Mutating a nanobody against the stress response protein NhaX

The starting design is a 125-residue nanobody modelled against NhaX from Desulfallaceae. Its CDR2 rests on a target helix, while its CDR3 runs along a neighbouring strand. All structures and effects here come from comparing computed models of the interface, with nothing measured.

Target sequence: MKLLVPTDGSNNAMEAVNFAIALARENPKTQVTVISVIAPFSESRAGIALEKARNAFIKAGLTVQTVLLEGDPADTIIKYAQEQKIEHIIMGSRGMGALRSMVLGSVSQKVMQNTSIPLTIVK

Starting nanobody: QVQLQESGGGLVQAGGSLRLSCAASGHTFRIGAMGWFRQAPGKEREFVGAISRGGGYTSYADSVKDRFTISRDNAKNTVYLEMNNLKPEDTAVYYCAASGKGLLSLELPSQAAYWGQGTQVTVSS

Here is the predicted structure of the unmutated complex.
């Protein structure tokens, strides 16, 4: 099973990473890809987010593929998932800039509205 | 319209060090990430290490982690691979590779849009 986990390094994004780790531990055939999407001037922040996720998988004794992409976050997530034939997207409900009072951040809402790929939103 | 040229390969004794260089020329604005793959005789081309366009993300194959260091000089469009504590199993042709625009990481041969000609590294025991 091919899982995709978008992350921006936020605490909520790490909850999605930890959920994906739990799934991968139960099924060793699970292939997990963690992606981060940047704007032109935020590459180091995205790199830190990917390394944080990679370290969590390593600590759990799991392999993971990490991919760094440039573009609009929601559109890039959807396009990457389609191109790579991802079977399940796991993401946090909010990102770094979302208000705590919001149920869904803008990226997760747009992904939910614009793909037919199974999606788990982690609170 | 992107050319990658490797240099710095050669013969070295086990435990020794080498520094490889890869200069990119042509339409370098099309490059996302740059890195290195290697191919030993009779084996598949395997990932060694890569660095993102801005230098903010680096990755390495487990077999070379802590022995090899990748860096870049953006002014020269050049990526370096510093190889320390070389072992006979590091013997291979080393290929510079680059991904296309929009992909800022590189870990699989299928992700490479551009390839260099390769440089031989031979580690004697």
């Amino acid at each position: 099973m091919k899982l995709l986990v978008p992350t921006d390094g936020s605490n909520n994004a790490m909850e999605a990473v930890n959920f994906a780790i739990a799934l991968a531990r139960e099924n060793p055939k699970t292939q997990v890809t963690v992606i981060s999407v940047i704007a032109p001037f935020s590459e180091s922040r995205a790199g830190i987010a990917l390394e944080k996720a990679r370290n969590a998988f390593i600590k759990a004794g799991l392999t993971v593929q990490t991919v760094l992409l440039e573009g609009d976050p929601a559109d890039t997530i959807i396009k990457y998932a389609q191109e790579q034939k991802i079977e399940h997207i796991i993401m946090g409900s909010r990102g770094m800039g979302a208000l705590r009072s919001m149920v869904l951040g803008s990226v997760s809402q747009k992904v939910m509205q614009n793909t037919s790929i199974p999606l788990t939103i982690v609170k | 319209q992107v050319q990658l040229q490797e240099s710095g390969g050669g013969l070295v004794q086990a435990g020794g060090s080498l520094r490889l260089s890869c200069a990119a020329s042509g339409h370098t604005f099309r490059i996302g990430a740059m890195g290195w793959f290697r191919q030993a005789p009779g084996k598949e081309r395997e990932f060694v290490g890569a660095i993102s366009r801005g230098g903010g993300y680096t990755s390495y194959a487990d077999s070379v982690k802590d022995r090899f260091t990748i860096s870049r000089d953006n002014a020269k469009n050049t990526v370096y691979l510093e190889m320390n504590n070389l072992k006979p199993e590091d013997t291979a042709v080393y290929y510079c590779a680059a991904s296309g625009k929009g992909l800022l990481s590189l870990e699989l041969p299928s992700q490479a849009a551009y390839w260099g000609q390769g440089t031989q590294v031979t580690v004697s025991s």

Numbering is sequential along each chain, with no antibody scheme. In CDR2, Ser52 and the backbone of Gly54 to Gly56 hydrogen bond to target Glu43, Arg53 forms a salt bridge with target Glu70, and Tyr57 lies against target Gly47, Leu50 and Leu68. In CDR3, Gly102 and Leu104 pair backbone to backbone with target Glu70 and Leu68, and Glu107 forms a salt bridge with target Arg54.

Mutations are always in the nanobody. Each mutant is built from and compared with the parent sequence, meaning the best design so far, and only an improvement is carried forward.

The first mutant, p.Gly102Asp + p.Ser105Ala, is predicted to impair binding severely, and it has no reliable docked structure. Alanine removes the hydroxyl with which Ser105 can bond to the backbone of target Leu68, while aspartate brings negative charge near target Glu70. Either could be responsible.

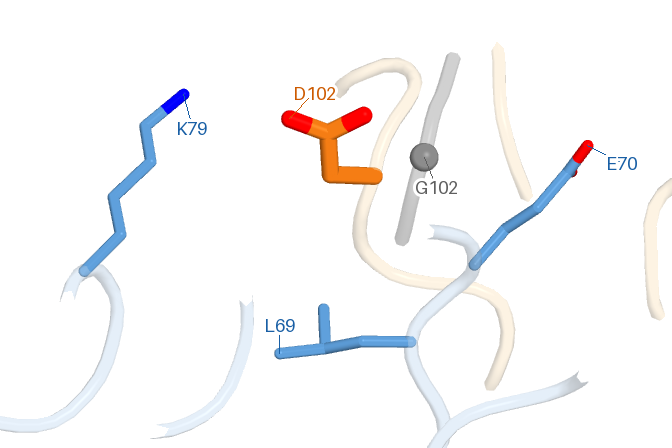
Close-up of p.Gly102Asp near target Leu69, Glu70 and Lys79, with the old side chain gray, the new one orange and target residues blue. Here and below, any dashes link polar atoms that lie close in one sampled model; a bond that most other predictions lack is treated as absent in the text.

With p.Gly102Pro + p.Leu103Trp, binding is predicted to weaken greatly, and the placement becomes uncertain. Proline restricts the backbone and lacks an amide hydrogen, which may disrupt pairing with target Glu70. Tryptophan also adds considerable bulk where Leu103 only grazed target Val67 to Leu69.

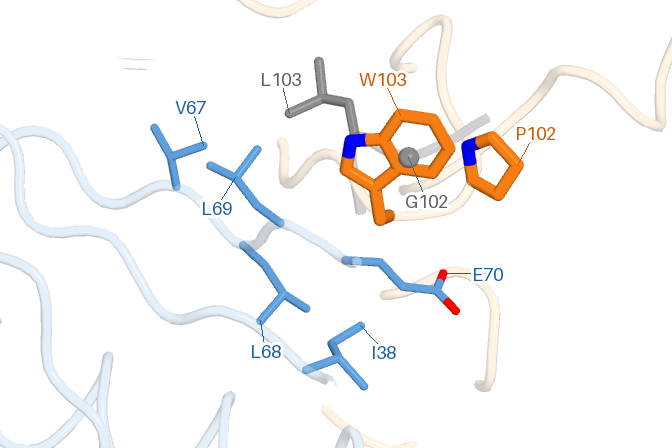
The p.Gly102Pro + p.Leu103Trp sites, with target Ile38 and Val67 to Glu70.

Next, p.Leu104Val + p.Ser105Ala is predicted to be very harmful. No dependable pose emerges. The shorter valine may not reach target Ile38, Leu68 and Glu70 as leucine does, and position 105 again loses its hydroxyl.

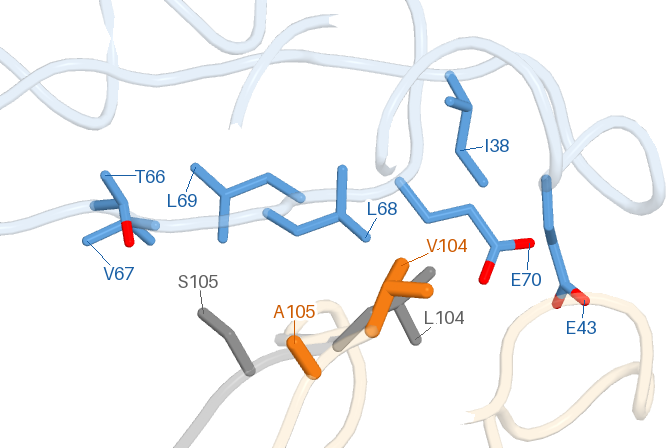
View of p.Leu104Val + p.Ser105Ala beside target Ile38, Glu43 and Thr66 to Glu70.

The pair p.Gly54Asn + p.Gly102Arg is predicted to improve binding and becomes the parent sequence. Asn54 keeps the backbone bond to target Glu43 and now packs against it too. Arg102 preserves the pairing with target Glu70, and its charge may suit that acidic neighbour, although no salt bridge appears. Elsewhere, Leu103 settles against target Leu69, Tyr57 and Glu107 gain contacts with target Thr66, and Leu104 stops packing against target Glu70. The benefit cannot be assigned to either mutation alone.

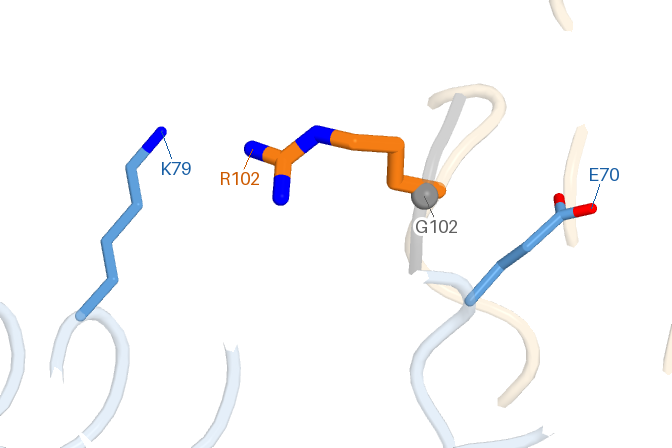
The p.Gly102Arg site with target Glu70 and Lys79.

Adding p.Gly55Ala + p.Leu104Thr is predicted to weaken binding sharply, leaving the complex poorly defined. Gly55 bonded to target Glu43 through its backbone, possibly in a conformation that alanine resists. Threonine is smaller and more polar than leucine, so it probably covers target Ile38 and Leu68 less well.

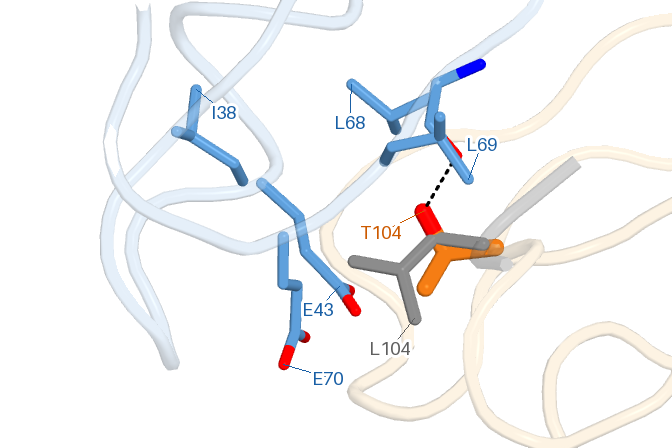
Close-up of p.Leu104Thr among target Ile38, Glu43 and Leu68 to Glu70.

The mutant p.Leu103Asp + p.Leu104Ala is predicted to impair binding greatly. Its docking is unreliable, plausibly because both mutations remove hydrophobic contact: a charge replaces the leucine against target Leu69, and a methyl group replaces the one against target Ile38 and Leu68.

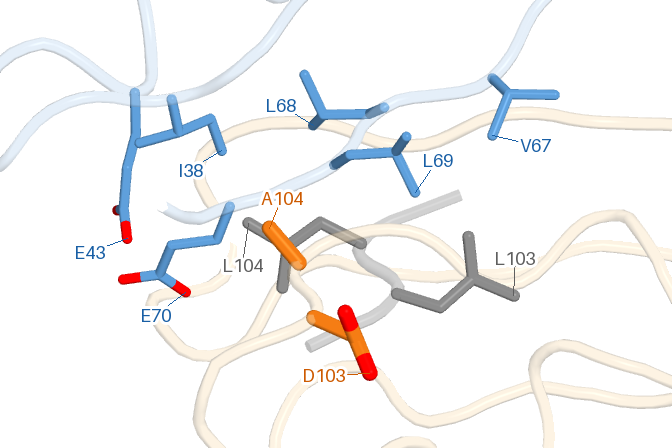
View of p.Leu103Asp + p.Leu104Ala with target Ile38, Glu43 and Val67 to Glu70.

Combining p.Tyr57Lys + p.Lys101Arg is predicted to be highly harmful, with no trustworthy pose. The Tyr57 ring lay against target Gly47, Leu50 and Thr66, and its hydroxyl could bond to target Arg54 and Thr66. Lysine trades that flat surface for a flexible chain whose charge may repel the arginine. Lys101 had only a marginal contact with target Glu70, though its replacement could still matter.

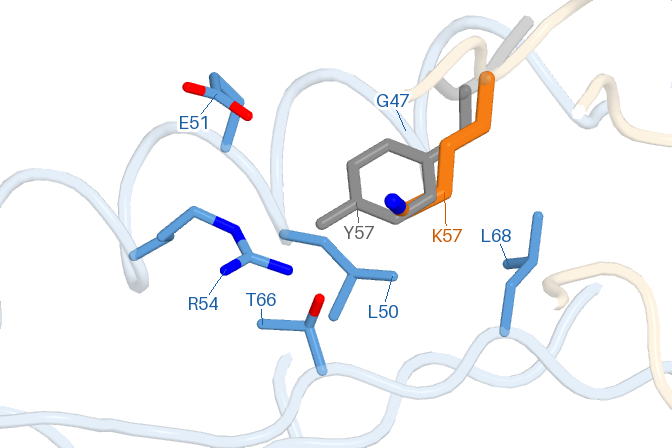
The p.Tyr57Lys site beside target Gly47, Leu50, Glu51, Arg54, Thr66 and Leu68.

For p.Ser59Thr + p.Gln111Asn, the change is predicted to be harmless but no real help, so the parent sequence stays. Both conservative mutations sit at the rim. Thr59 brushes target Arg54 as serine did, and Asn111 gives up only glancing contacts with target Gln65 and Val67.

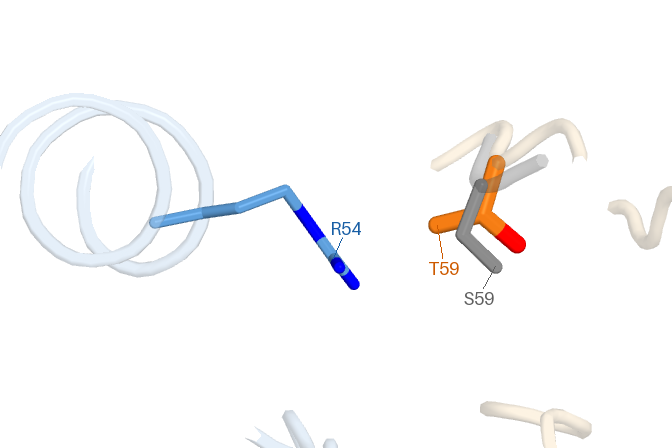
Close-up of p.Ser59Thr next to target Arg54.

Binding is predicted to weaken drastically with p.Tyr57Phe + p.Ser105Gln, and the nanobody cannot be placed with confidence. Phenylalanine keeps the ring but loses the hydrogen bonds to target Arg54 and Thr66. Glutamine may be too long for the spot where Ser105 nestled against target Val67 and Leu68. This mutant does not separate the two effects.

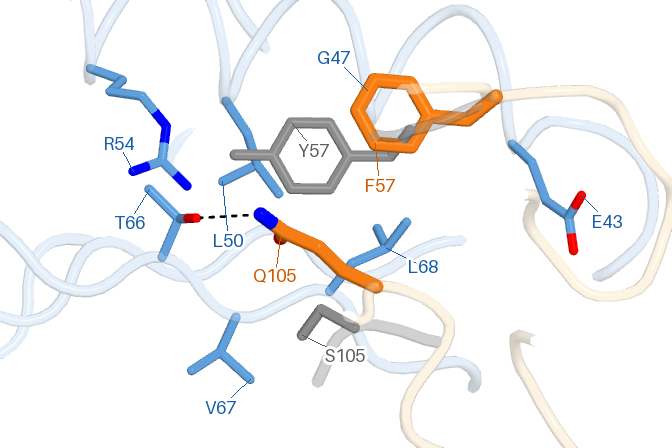
View of p.Tyr57Phe + p.Ser105Gln with target Leu50, Arg54 and Thr66 to Leu68.

The combination p.Tyr57Ile + p.Leu103Phe is predicted to impair binding heavily. There is no reliable structure to inspect. Both side chains remain hydrophobic, so shape may be the problem: branched isoleucine replaces a flat ring against the target helix, and a rigid ring replaces leucine against target Leu69.

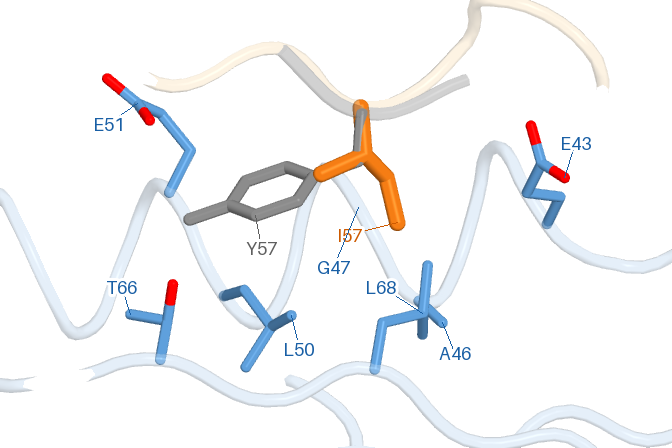
The p.Tyr57Ile variant laid onto the parent's pose, near target Gly47, Leu50, Glu51, Thr66 and Leu68.

Introducing p.Leu104Trp + p.Ser105Thr is predicted to strengthen binding, and this becomes the parent sequence. Trp104 retains the contacts with target Ile38 and Leu68, extends to target Glu43 and Glu70, and hydrogen bonds to Glu70. Its broad indole, with a donor nitrogen, seems suited to a hydrophobic patch bordered by acids. Thr105 keeps serine's contacts while also packing against target Thr66 and bonding to its backbone.

Meanwhile, Tyr57 and Thr58 gain contacts with target Arg54, and Arg102 packs against target Glu70. Ser52 and Asn54 lose their hydrogen bonds to target Glu43, which suggests those bonds are dispensable here. The two mutations share the credit.

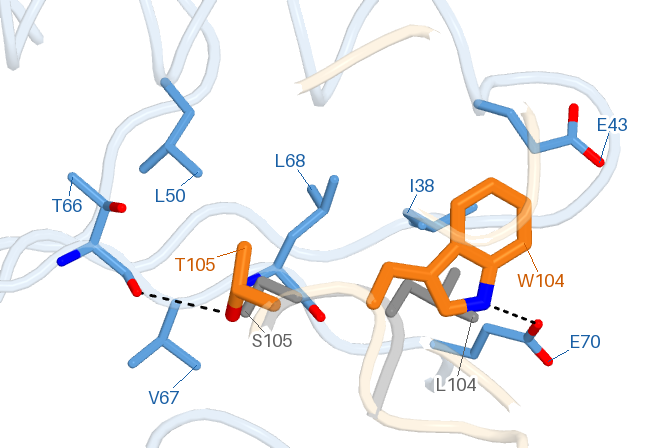
Close-up of p.Leu104Trp + p.Ser105Thr with target Ile38, Glu43, Leu50, Thr66 to Leu68 and Glu70.

On that background, p.Tyr57Phe + p.Arg102Gly is predicted to be helpful and is carried forward. Phe57 loses tyrosine's hydrogen bonds and its contact with target Gly47, but still packs against target Leu50, Glu51, Arg54 and Thr66. Ser59 now bonds to target Arg54, perhaps compensating. Gly102 gives up arginine's extra contacts with target Glu70 but keeps the backbone pairing, and removes a positive charge that sat near target Lys79.

Phenylalanine is thus acceptable at 57. That casts suspicion on Gln105 in the earlier mutant, although the background has changed.

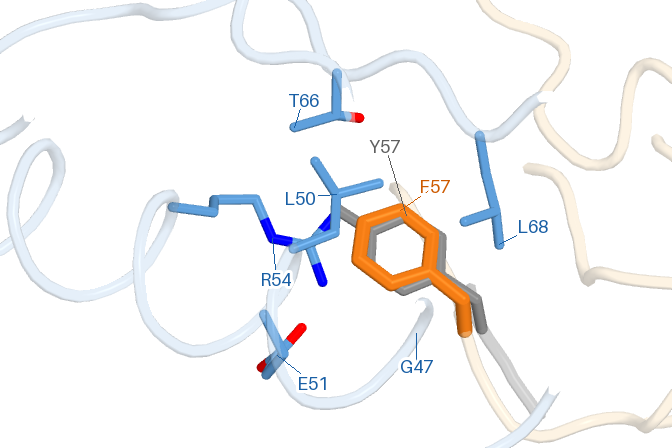
The p.Tyr57Phe site with target Gly47, Leu50, Glu51, Arg54, Thr66 and Leu68.

The mutant p.Phe57Tyr + p.Leu103Ile is predicted to be very harmful, and its pose is uncertain. Tyrosine has docked well before, so isoleucine is the likelier cause. Branching next to the backbone may spoil the way position 103 meets target Leu69.

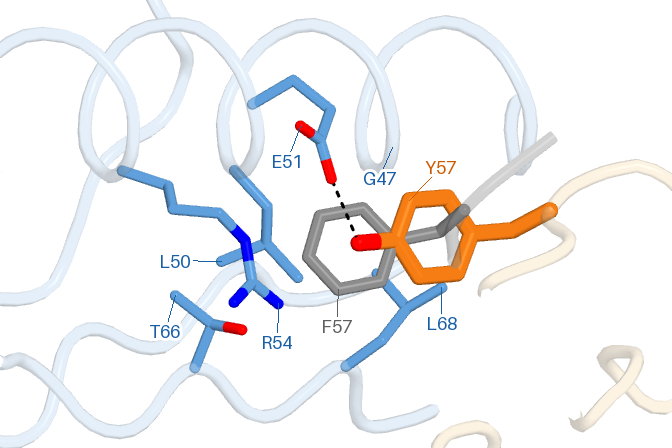
View of p.Phe57Tyr against target Gly47, Leu50, Glu51, Arg54, Thr66 and Leu68.

Making p.Asn54Gly + p.Lys101Arg is predicted to weaken binding greatly. Asn54 only skimmed target Glu43 and Ser44, whereas Gly54 and Gly56 now form backbone bonds to Glu43. Position 101 exchanges a faint contact with target Leu69 for one with Glu70, and Thr105 stops packing against target Thr66. These modest shifts do not explain so large a loss.

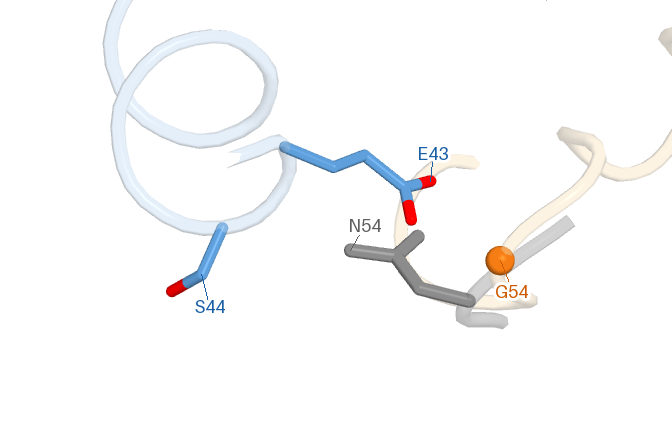
Close-up of p.Asn54Gly beside target Glu43 and Ser44.

With p.Leu103Ile + p.Glu107Thr, the change is predicted to impair binding severely, and no convincing complex forms in the model. Glu107 packed against target Thr66 and bonded to both its side chain and backbone, which the shorter threonine may be unable to do. Ile103 is also present again, so the cost of Thr107 alone is unknown.

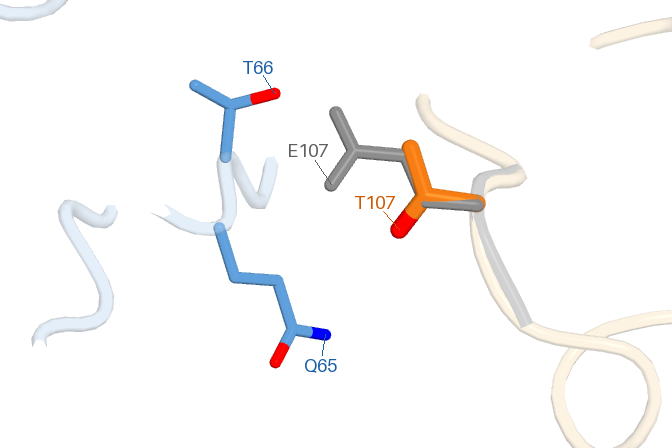
The p.Glu107Thr variant laid onto the parent's pose, near target Gln65 and Thr66.

Reverting with p.Phe57Tyr + p.Thr105Ser is predicted to weaken binding. Tyr57 regains its bonds to target Arg54 and Thr66, and Ser52 and Asn54 reconnect with target Glu43. However, Ser105 loses both packing and backbone bonding at target Thr66, and Ser59 releases target Arg54. Those losses appear to outweigh the restored hydrogen bonds.

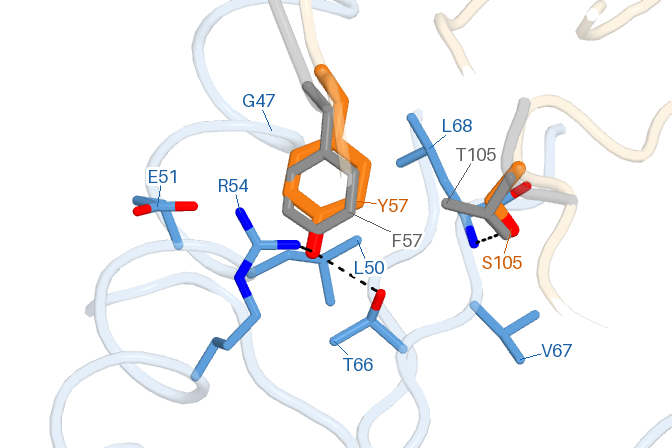
View of p.Phe57Tyr + p.Thr105Ser with target Leu50, Glu51, Arg54 and Thr66 to Leu68.

The pair p.Gly102Ser + p.Thr105Ile is predicted to be strongly harmful, leaving the binding mode unresolved. Isoleucine is branched like threonine but has no hydroxyl to offer the backbone of target Thr66 and Leu68. Ser102 might disturb the pairing with target Glu70, though the much larger arginine was tolerated there.

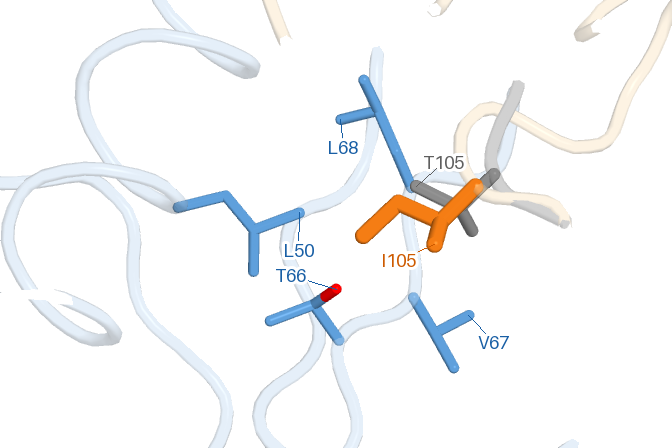
The p.Thr105Ile variant laid onto the parent's pose, beside target Leu50 and Thr66 to Leu68.

The best design overall is p.Gly54Asn + p.Tyr57Phe + p.Leu104Trp + p.Ser105Thr, with position 102 back at glycine. It has a confidently modelled interface and is predicted to bind far better than the start.

Final nanobody: QVQLQESGGGLVQAGGSLRLSCAASGHTFRIGAMGWFRQAPGKEREFVGAISRNGGFTSYADSVKDRFTISRDNAKNTVYLEMNNLKPEDTAVYYCAASGKGLWTLELPSQAAYWGQGTQVTVSS

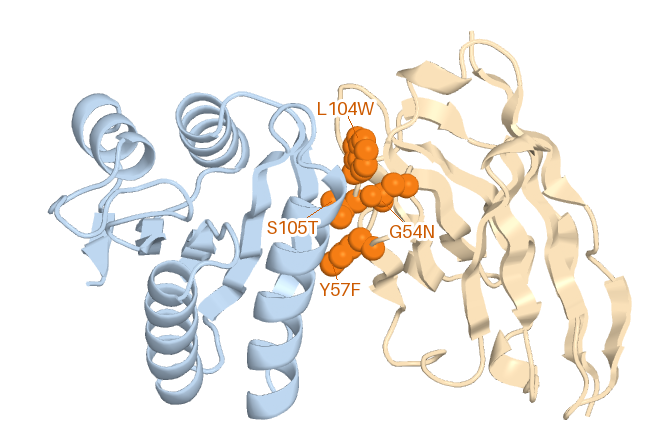
The final complex, with the target pale blue, the nanobody pale orange and side chains that differ from the start as orange spheres.

For this target, the predictions favor a CDR3 that pairs with the strand from Thr66 to Glu70. On the nanobody, that means glycine at 102 for backbone bonding, leucine at 103 against target Leu69, and a large side chain at 104, preferably tryptophan, covering target Ile38 and Leu68. Position 105 favors a small hydroxyl-bearing residue, with threonine in the best design, and Glu107 holds target Thr66. In CDR2, the predictions favor an aromatic ring at 57 against target Leu50, Glu51 and Arg54, supported by bonds from Thr58 and Ser59 to that arginine. Extra CDR2 bonds to target Glu43 are no guarantee of improvement.

The predictions argue against shrinking 104, removing the hydroxyl at 105, losing the ring at 57, replacing Leu103, or putting aspartate or proline at 102. Because every mutant carries two mutations, these preferences remain inferences from pairs.